Student: How does a nanobody grip a site where charged lysines, polar asparagines and oily leucines lie side by side, when burying a polar group means stripping away its water? The target is a bacterial Smr domain-containing protein.

Target sequence: MKSLDLHGISHESAKVLVVTFIDSNLDKLPIEIITGNSNYMKKIVLDIVNKYDLKASPKNYYNLGCLVINN

Starting nanobody: QVQLQESGGGLVQAGGSLRLSCAASGSGFRLYDVDWDRQAPGKQRELVATILADGSTNYADSVKGRFTISRDNAKNTVYLQMNSLKPEDTAVYYCNAIGFEEGRGLQDYWGQGTQVTVSS

The two are predicted to dock like this:
């Protein structure tokens, strides 16, 4: 499963990286995006994923900072 | 789904204290990451404090040492204790929750806000 790690990435750069990552892997779902503990980074990812009509799910219920993106 | 209701706002003199509550309806709130944001008139909304599902907290520099975020999962409620209030803290305070919902994925919820006014 392809993974994008956003730790240490600025919010503006993350928007570009997430779009590029999803576009490059639409035929290879599921994919993973690691946001860490930043709720703002989670919101960035969620907004973009919703625009692709995809769903974000946490890998486990106690860690919302590691998201699996799927149809 | 989840509805959030803020309460506890009001008018207070500088140096005073208020405690805001964010009460959630619905199940699973204990697994949500929760922010308090605020917005003063003509200003951008800004993050004030965060409490994660695991209890970890973070604060904006402007409120560190004065504000404390906490949660009581038995009551489905997150609190913001605001001490040593300044006129600059005058704003509408919003509760925001992010959590996973089976069948819908990660979801983002906001309350309607509660006004805090700090007079000199």
């Amino acid at each position: 499963m392809k993974s994008l790690d956003l730790h240490g990435i600025s919010h503006e750069s993350a928007k570009v990286l997430v779009v590029t990552f999803i576009d490059s892997n639409l035929d290879k779902l599921p994919i993973e995006i690691i946001t860490g503990n930043s709720n703002y980074m989670k919101k960035i990812v969620l907004d973009i994923v919703n625009k692709y009509d995809l769903k974000a799910s946490p890998k486990n219920y106690y860690n919302l900072g590691c998201l699996v993106i799927n149809n | 789904q989840v509805q959030l209701q803020e309460s506890g706002g009001g008018l207070v003199q500088a140096g005073g204290s208020l405690r805001l509550s964010c009460a959630a309806s619905g199940s699973g709130f204990r697994l949500y990451d929760v922010d308090w944001d605020r917005q003063a008139p003509g200003k951008q909304r800004e993050l004030v404090a965060t409490i994660l599902a695991d209890g970890s907290t973070n604060y904006a520099d402007s409120v560190k040492g004065r504000f404390t975020i906490s949660r009581d999962n038995a009551k489905n409620t997150v609190y913001l204790q605001m001490n040593s209030l300044k006129p600059e803290d005058t704003a509408v305070y919003y509760c925001n929750a992010i959590g996973f919902e089976e069948g819908r994925g990660l979801q983002d919820y906001w309350g309607q806000g509660t006004q805090v006014t700090v007079s000199s």

Tutor: Buried polar groups generally need new partners, while nonpolar ones need a close fit. All structures and effects here come from computation, not experiment. Numbering runs sequentially along each chain, with no antibody scheme. Each mutant is made from, and compared with, the best design so far, the incumbent. The starting nanobody has no reliable placement on the target, so none of its residues has contacts we can assign.

Student: What happens with D33N in the binder's CDR1 loop, together with G103V in CDR3?

Tutor: Predicted affinity decreases, and the placement stays uncertain. One swap removes a negative charge and the other puts a branched side chain on a flexible glycine position. This pair cannot tell us which matters, and neither is kept.

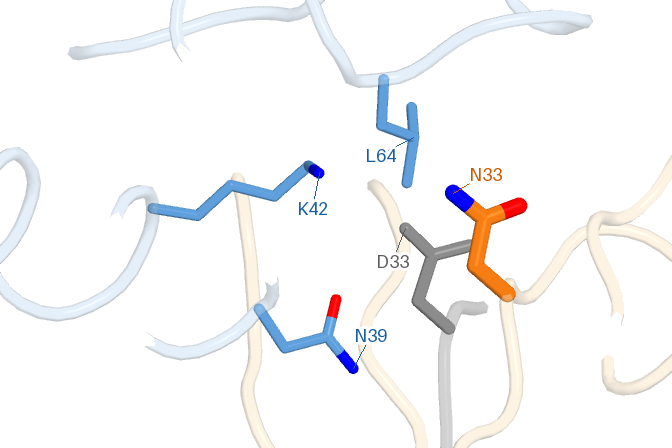
The binder's D33N swap is shown with the old side chain in gray, the new one in orange, and target Asn39, Lys42 and Leu64 in blue. Dashes in these pictures mark polar contacts in a single prediction; the discussion ignores those that don't recur across predictions.

Student: Binder Phe100, in CDR3, has no established partner. What about F100H?

Tutor: Predicted binding is essentially unchanged, so the incumbent stays. Histidine offers a smaller, more polar ring, but it finds no dependable contacts either.

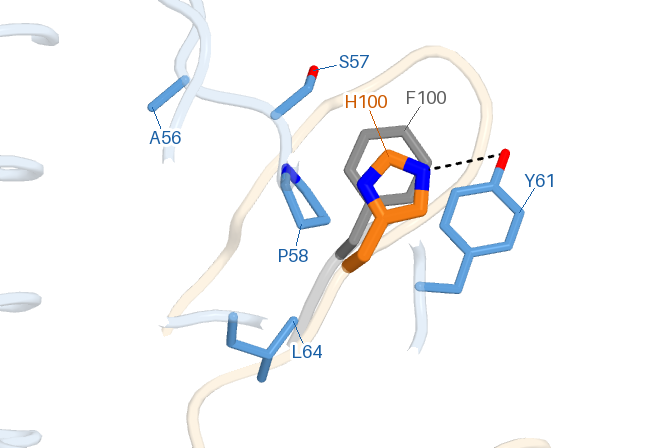
F100H on the binder appears with target Ala56, Ser57, Pro58, Tyr61 and Leu64.

Student: And G99L, one residue earlier in that loop?

Tutor: It is predicted to diminish binding. There is no trustworthy interface to explain why, though leucine may restrict a loop that relies on glycine's freedom.

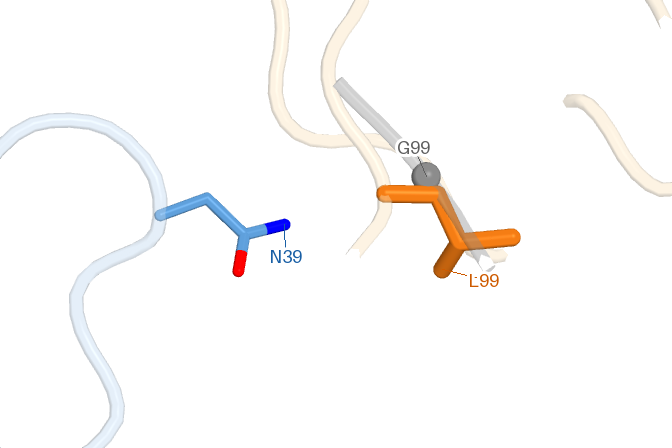
G99L is shown with target Asn39, the old binder overlaid on the new pose.

Student: L106D trades a hydrophobic CDR3 side chain for an acid. How does it fare?

Tutor: The mutant is less likely to bind, by the model. Asp106 has no clear partner, so losing nonpolar surface is only a possible cause.

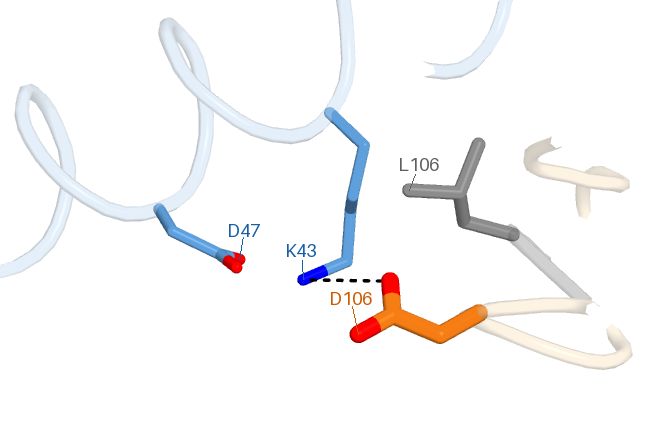
L106D is shown with target Lys43 and Asp47, the old binder superimposed on the new pose.

Student: Binder Leu31 in CDR1 also lacks assigned contacts. What does L31Y do?

Tutor: Predicted affinity stays about level. The new tyrosine rests against target Tyr61 and Tyr62, a chemically reasonable meeting of aromatic rings. A plausible contact need not improve the whole design, however, and Leu31 remains.

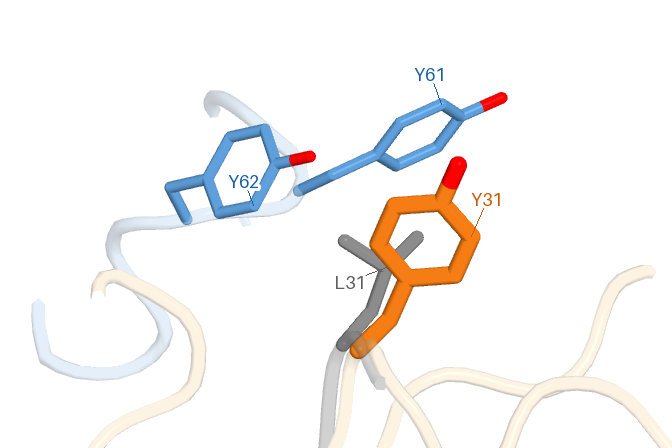
The binder's L31Y swap appears beside target Tyr61 and Tyr62.

Student: What if D33N is made alone?

Tutor: Predicted binding is reduced, again without a settled placement. This time the swap is isolated. Asparagine is nearly the same size as aspartate, which suggests that the charge at binder position 33 is useful.

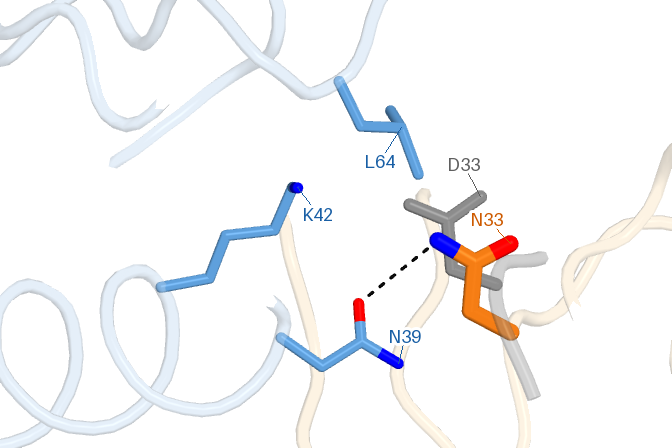
D33N on the binder is drawn with target Asn39, Lys42 and Leu64.

Student: F100Y adds a hydroxyl to the CDR3 ring. What follows?

Tutor: The swap is computed to be roughly neutral. No reliable partner emerges for the ring or its hydroxyl, and the incumbent keeps phenylalanine.

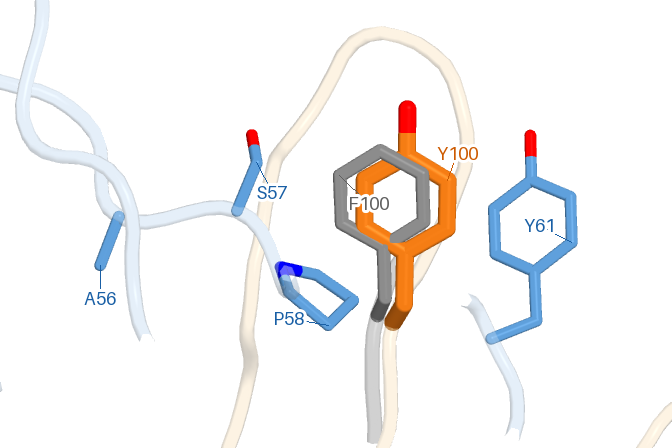
The F100Y swap is shown with target Ala56, Ser57, Pro58 and Tyr61.

Student: How about D35Q, at another CDR1 acid with no defined contacts?

Tutor: That is computed to be unfavorable. Glutamine is both longer and uncharged, and with the complex still unresolved, either difference could be responsible.

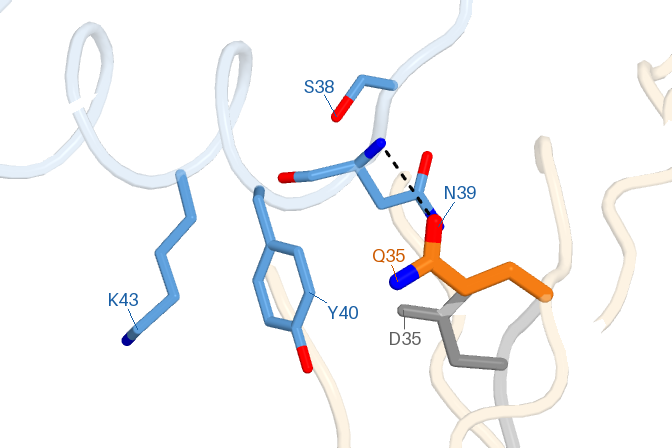
D35Q on the binder appears with target Ser38, Asn39, Tyr40 and Lys43.

Student: In CDR2, what is the effect of T50I?

Tutor: Predicted affinity decreases. Isoleucine keeps threonine's branching but replaces its hydroxyl with a larger, oily group. The position may prefer something small or polar, although no dependable contacts support that reading.

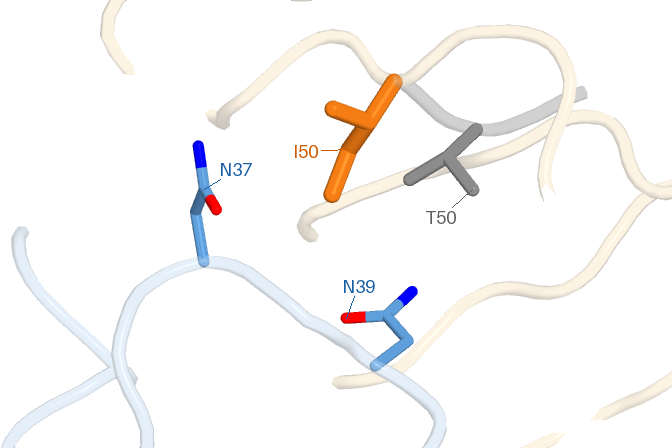
The binder's T50I swap is drawn with target Asn37 and Asn39.

Student: Suppose both CDR1 acids change, with D33E and D35Y.

Tutor: Predicted binding is about the same, and the pair is not adopted. Glutamate preserves one charge while tyrosine replaces the other with a ring. Neither has a clear partner, and we cannot tell two neutral effects from two that cancel.

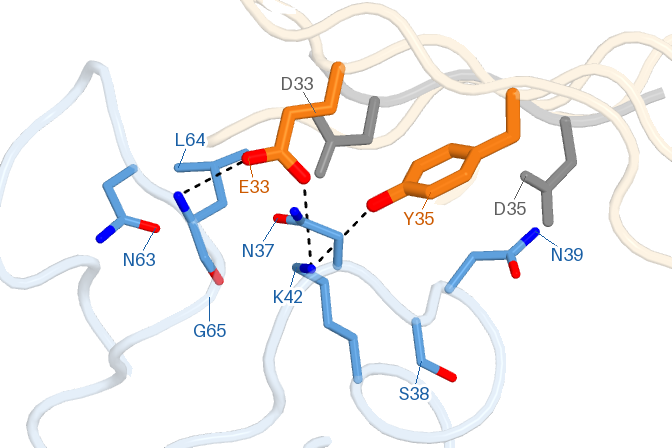
D33E and D35Y are shown with target Asn37, Ser38, Asn39, Lys42, Asn63, Leu64 and Gly65.

Student: What does G99P do to CDR3?

Tutor: It is predicted to diminish binding, with the docking still uncertain. Proline constrains the backbone far more than glycine does. Since leucine also loses here, the loop may need flexibility or simply lack room for a side chain.

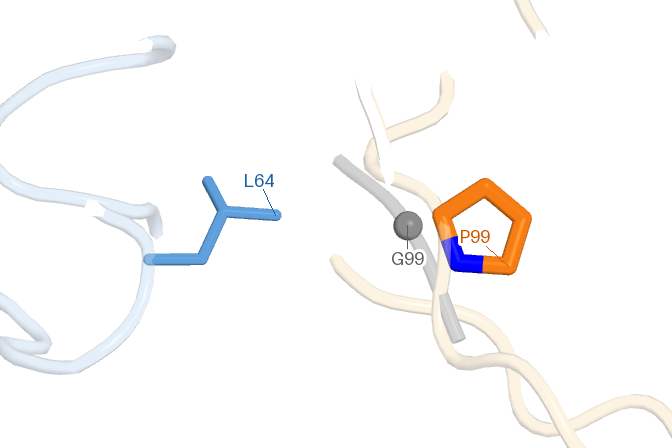
G99P on the binder appears with target Leu64.

Student: F100S removes the CDR3 ring altogether. How does that compare?

Tutor: Predicted affinity hardly moves, so Phe100 stays. The serine lies against target Pro58. Histidine, tyrosine and serine all make little difference here, suggesting that this side chain is not what limits the starting design.

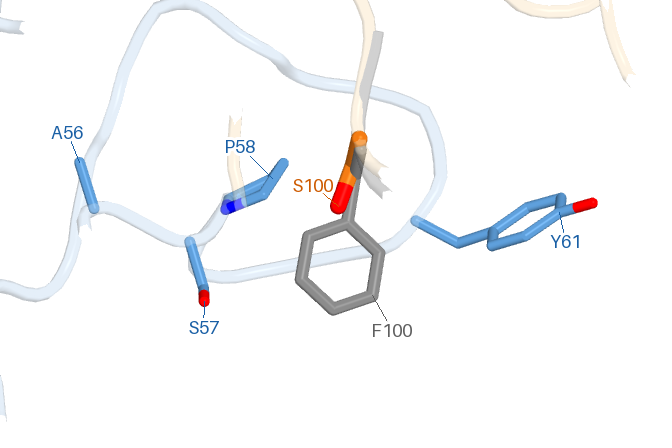
The F100S swap is drawn with target Ala56, Ser57, Pro58 and Tyr61.

Student: And D33E with F100W, enlarging a residue in both CDR1 and CDR3?

Tutor: This mutant is less likely to bind, by the model. Extra bulk might be hard to accommodate, but there is no reliable interface to inspect, and neither swap appears alone.

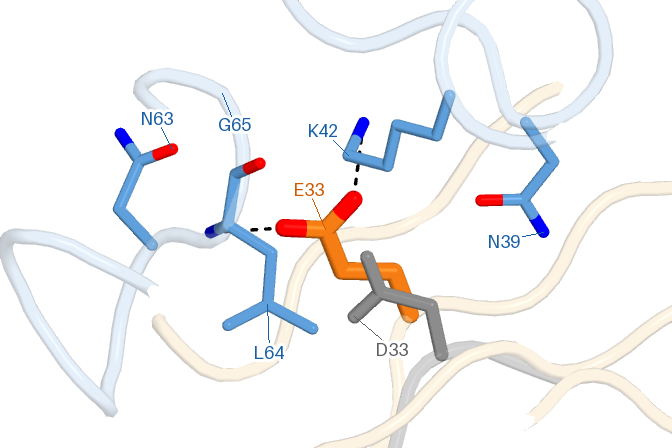
D33E on the binder is shown with target Asn39, Lys42, Asn63, Leu64 and Gly65.

Student: Binder Val34 sits between the CDR1 aspartates, with no assigned contact. What about V34E?

Tutor: It is predicted to boost binding greatly, and this mutant becomes the incumbent. The nanobody now has a definable placement, yet Glu34 only grazes target Asn39, so its own contacts do not explain the gain.

Its neighbors are more engaged: binder Asp33 forms a salt bridge with target Lys42, and Asp35 forms one with target Lys43. Position 34 usually points into the nanobody fold, so glutamate may alter how CDR1 presents those acids. Extra negative charge near the lysines might also help. Both explanations are inferences.

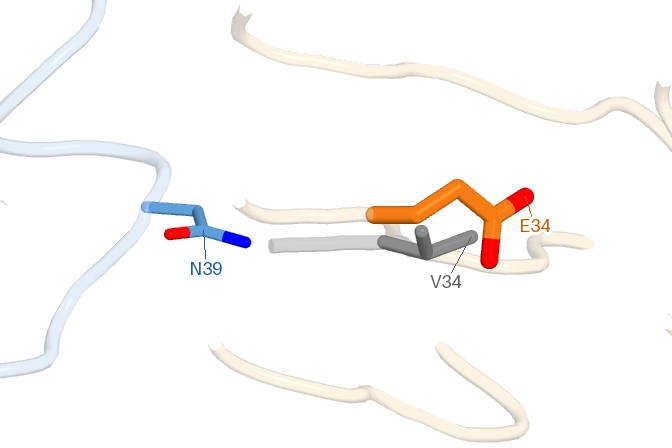
The binder's V34E swap appears with target Asn39.

Student: In this incumbent, Leu52 of CDR2 lies against target Asn37, and Asp108 of CDR3 against target Lys43. What do L52H and D108N do together?

Tutor: Predicted binding is improved, and both swaps join V34E in the incumbent. His52 and Asn108 touch the same partners as before, while binder Arg30 loses a hydrogen bond to target Tyr61, so the contacts offer no clear explanation. Histidine may suit the polar Asn37 better than leucine does, but neither swap can take the credit alone. Since the pair removes an acid, making the binder ever more negative seems too simple a rule.

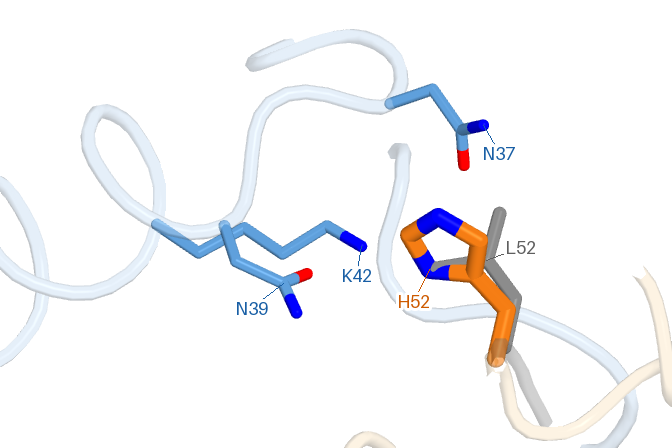
L52H on the binder is drawn with target Asn37, Asn39 and Lys42.

Student: Binder Glu34 just brushes target Asn39, and Phe100 now sits against target Ser57 and Pro58. What happens with E34Y plus F100S?

Tutor: Predicted affinity decreases sharply, and the incumbent stands. The nanobody shifts, leaving Tyr34 without a consistent contact and Ser100 touching only Pro58. Binder Tyr32 loses target Pro58 and Leu64, and Asp33 loses its salt bridge to target Lys42.

New contacts do form: binder Asp37 pairs with target Lys43, binder Arg45 makes a backbone hydrogen bond to target Tyr40, and binder Leu106 meets target Leu67. They apparently do not compensate. Losing Glu34 is a tempting explanation, but F100S is neutral only in the poorly placed starting design, and the ring could matter here.

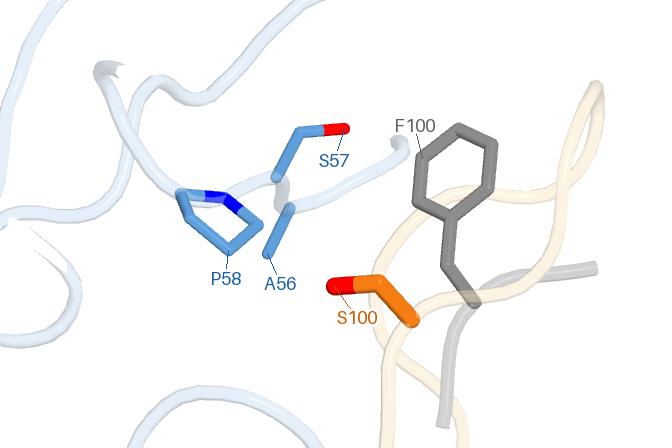
The binder's F100S swap is shown with target Ala56, Ser57 and Pro58.

Student: Binder Asp35 nestles against target Asn39, hydrogen-bonds to it, and makes the salt bridge with Lys43. What does D35Q do in this setting?

Tutor: Predicted binding is reduced, as it is with this swap in the starting design. Gln35 keeps a hydrogen bond to Asn39 but loses both the packing and the salt bridge. Binder Arg30 regains its hydrogen bond to target Tyr61 and leans against it, without rescuing the mutant. The likely lesson is that a neutral amide can replace an acid's hydrogen bond but not its attraction to lysine.

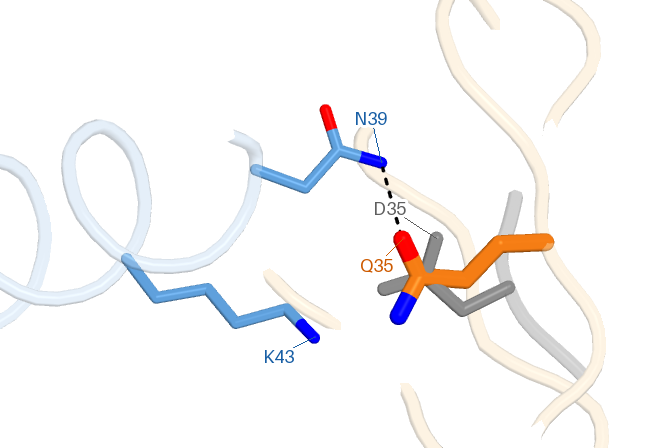
D35Q on the binder appears with target Asn39 and Lys43.

Student: Binder His52 rests on target Asn37. How does H52K fare?

Tutor: It is computed to be strongly unfavorable. Lys52 hydrogen-bonds to the backbone of Asn37, but binder Asp35 loses its packing against target Asn39. The backbone hydrogen bond from binder Asp54 to target Tyr62 also goes, as does the hydrogen bond from binder Gln107 to target Asn50. A long, positive side chain facing a lysine-bearing surface may unsettle the wider interface in a way that leucine and histidine do not.

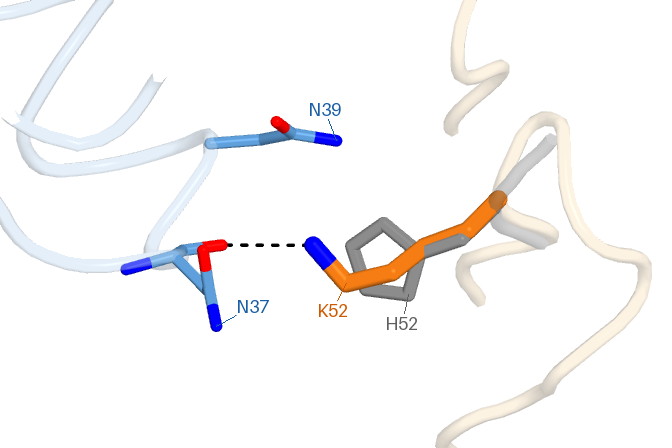
H52K is shown with target Asn37 and Asn39, the old binder overlaid on the new pose.

Student: With binder Asp35 engaging target Asn39 and Lys43, and CDR3's Gly105 scarcely reaching target Ala56, what about D35E and G105Y?

Tutor: The pair is predicted to diminish binding greatly. Glu35 retains the hydrogen bond and salt bridge but loses the packing against Asn39, while Tyr105 lies against target Lys55. Binder Gly103 loses its backbone hydrogen bond to that lysine, Asp54 loses its backbone bond to target Tyr62, and Asp33 parts from target Leu64. Either larger side chain might disturb the close fit, and their effects cannot be separated.

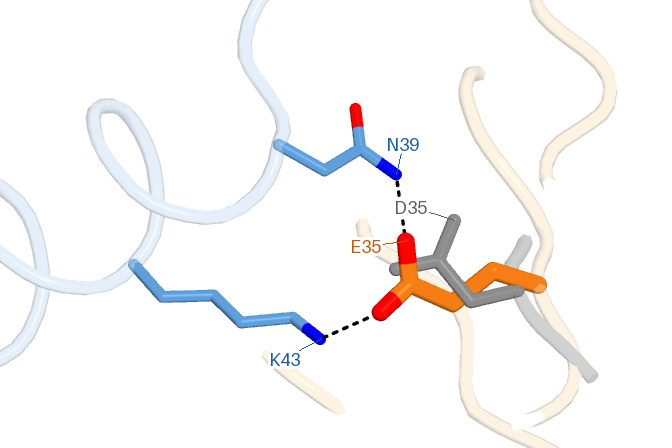
The binder's D35E swap is drawn with target Asn39 and Lys43.

Student: Which design comes out best overall?

Tutor: The incumbent carrying V34E, L52H and D108N. Its predicted binding is greatly improved over the start, although confidence in the modelled interface is only moderate.

Final nanobody: QVQLQESGGGLVQAGGSLRLSCAASGSGFRLYDEDWDRQAPGKQRELVATIHADGSTNYADSVKGRFTISRDNAKNTVYLQMNSLKPEDTAVYYCNAIGFEEGRGLQNYWGQGTQVTVSS

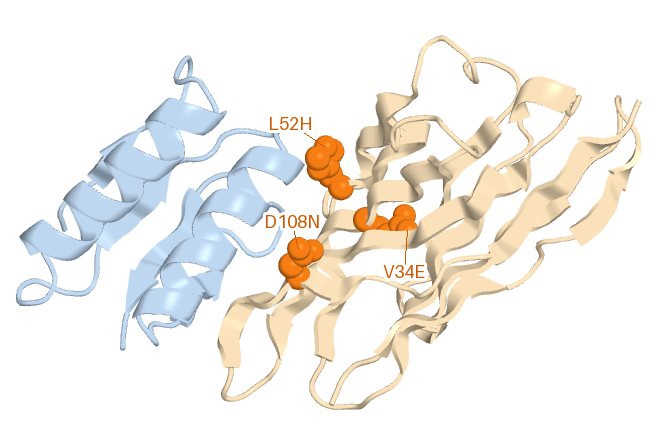
The whole final complex is shown with the target in pale blue, the binder in pale orange, and side chains that differ from the start as orange spheres.

Student: So what does this target want from a binder?

Tutor: The predictions favor acids facing its helical lysines: binder Asp33 for target Lys42, and Asp35 for target Lys43, both also touching Asn39. They favor glutamate between them at position 34, apparently for an indirect reason. His52 and Asn108 are favored as a pair, against target Asn37 and Lys43 respectively.

Nonpolar and aromatic side chains carry much of the remaining modelled interface. Binder Ile98 lies against target Lys42, Lys43, Leu46 and Leu64, while Leu106 covers target Leu46, Ala56, Ser57, Pro58 and Leu64. The binder's Tyr32 and Phe100 both meet target Pro58. Backbone hydrogen bonds join binder Asp54, Gly103 and Leu106 to target Tyr62, Lys55 and Ala56, respectively, and binder Asn96 and Gln107 hydrogen-bond to target Lys43 and Asn50. Several of these positions are never varied, so their roles rest on the modelled structure alone.

The predictions argue against neutral amides at binder positions 33 and 35, and against lysine at 52. In the starting design, they also favor keeping Thr50, Gly99 and Leu106. Be wary of enlarging positions 35 and 105 together, and judge any new contact alongside what the rest of the interface gives up.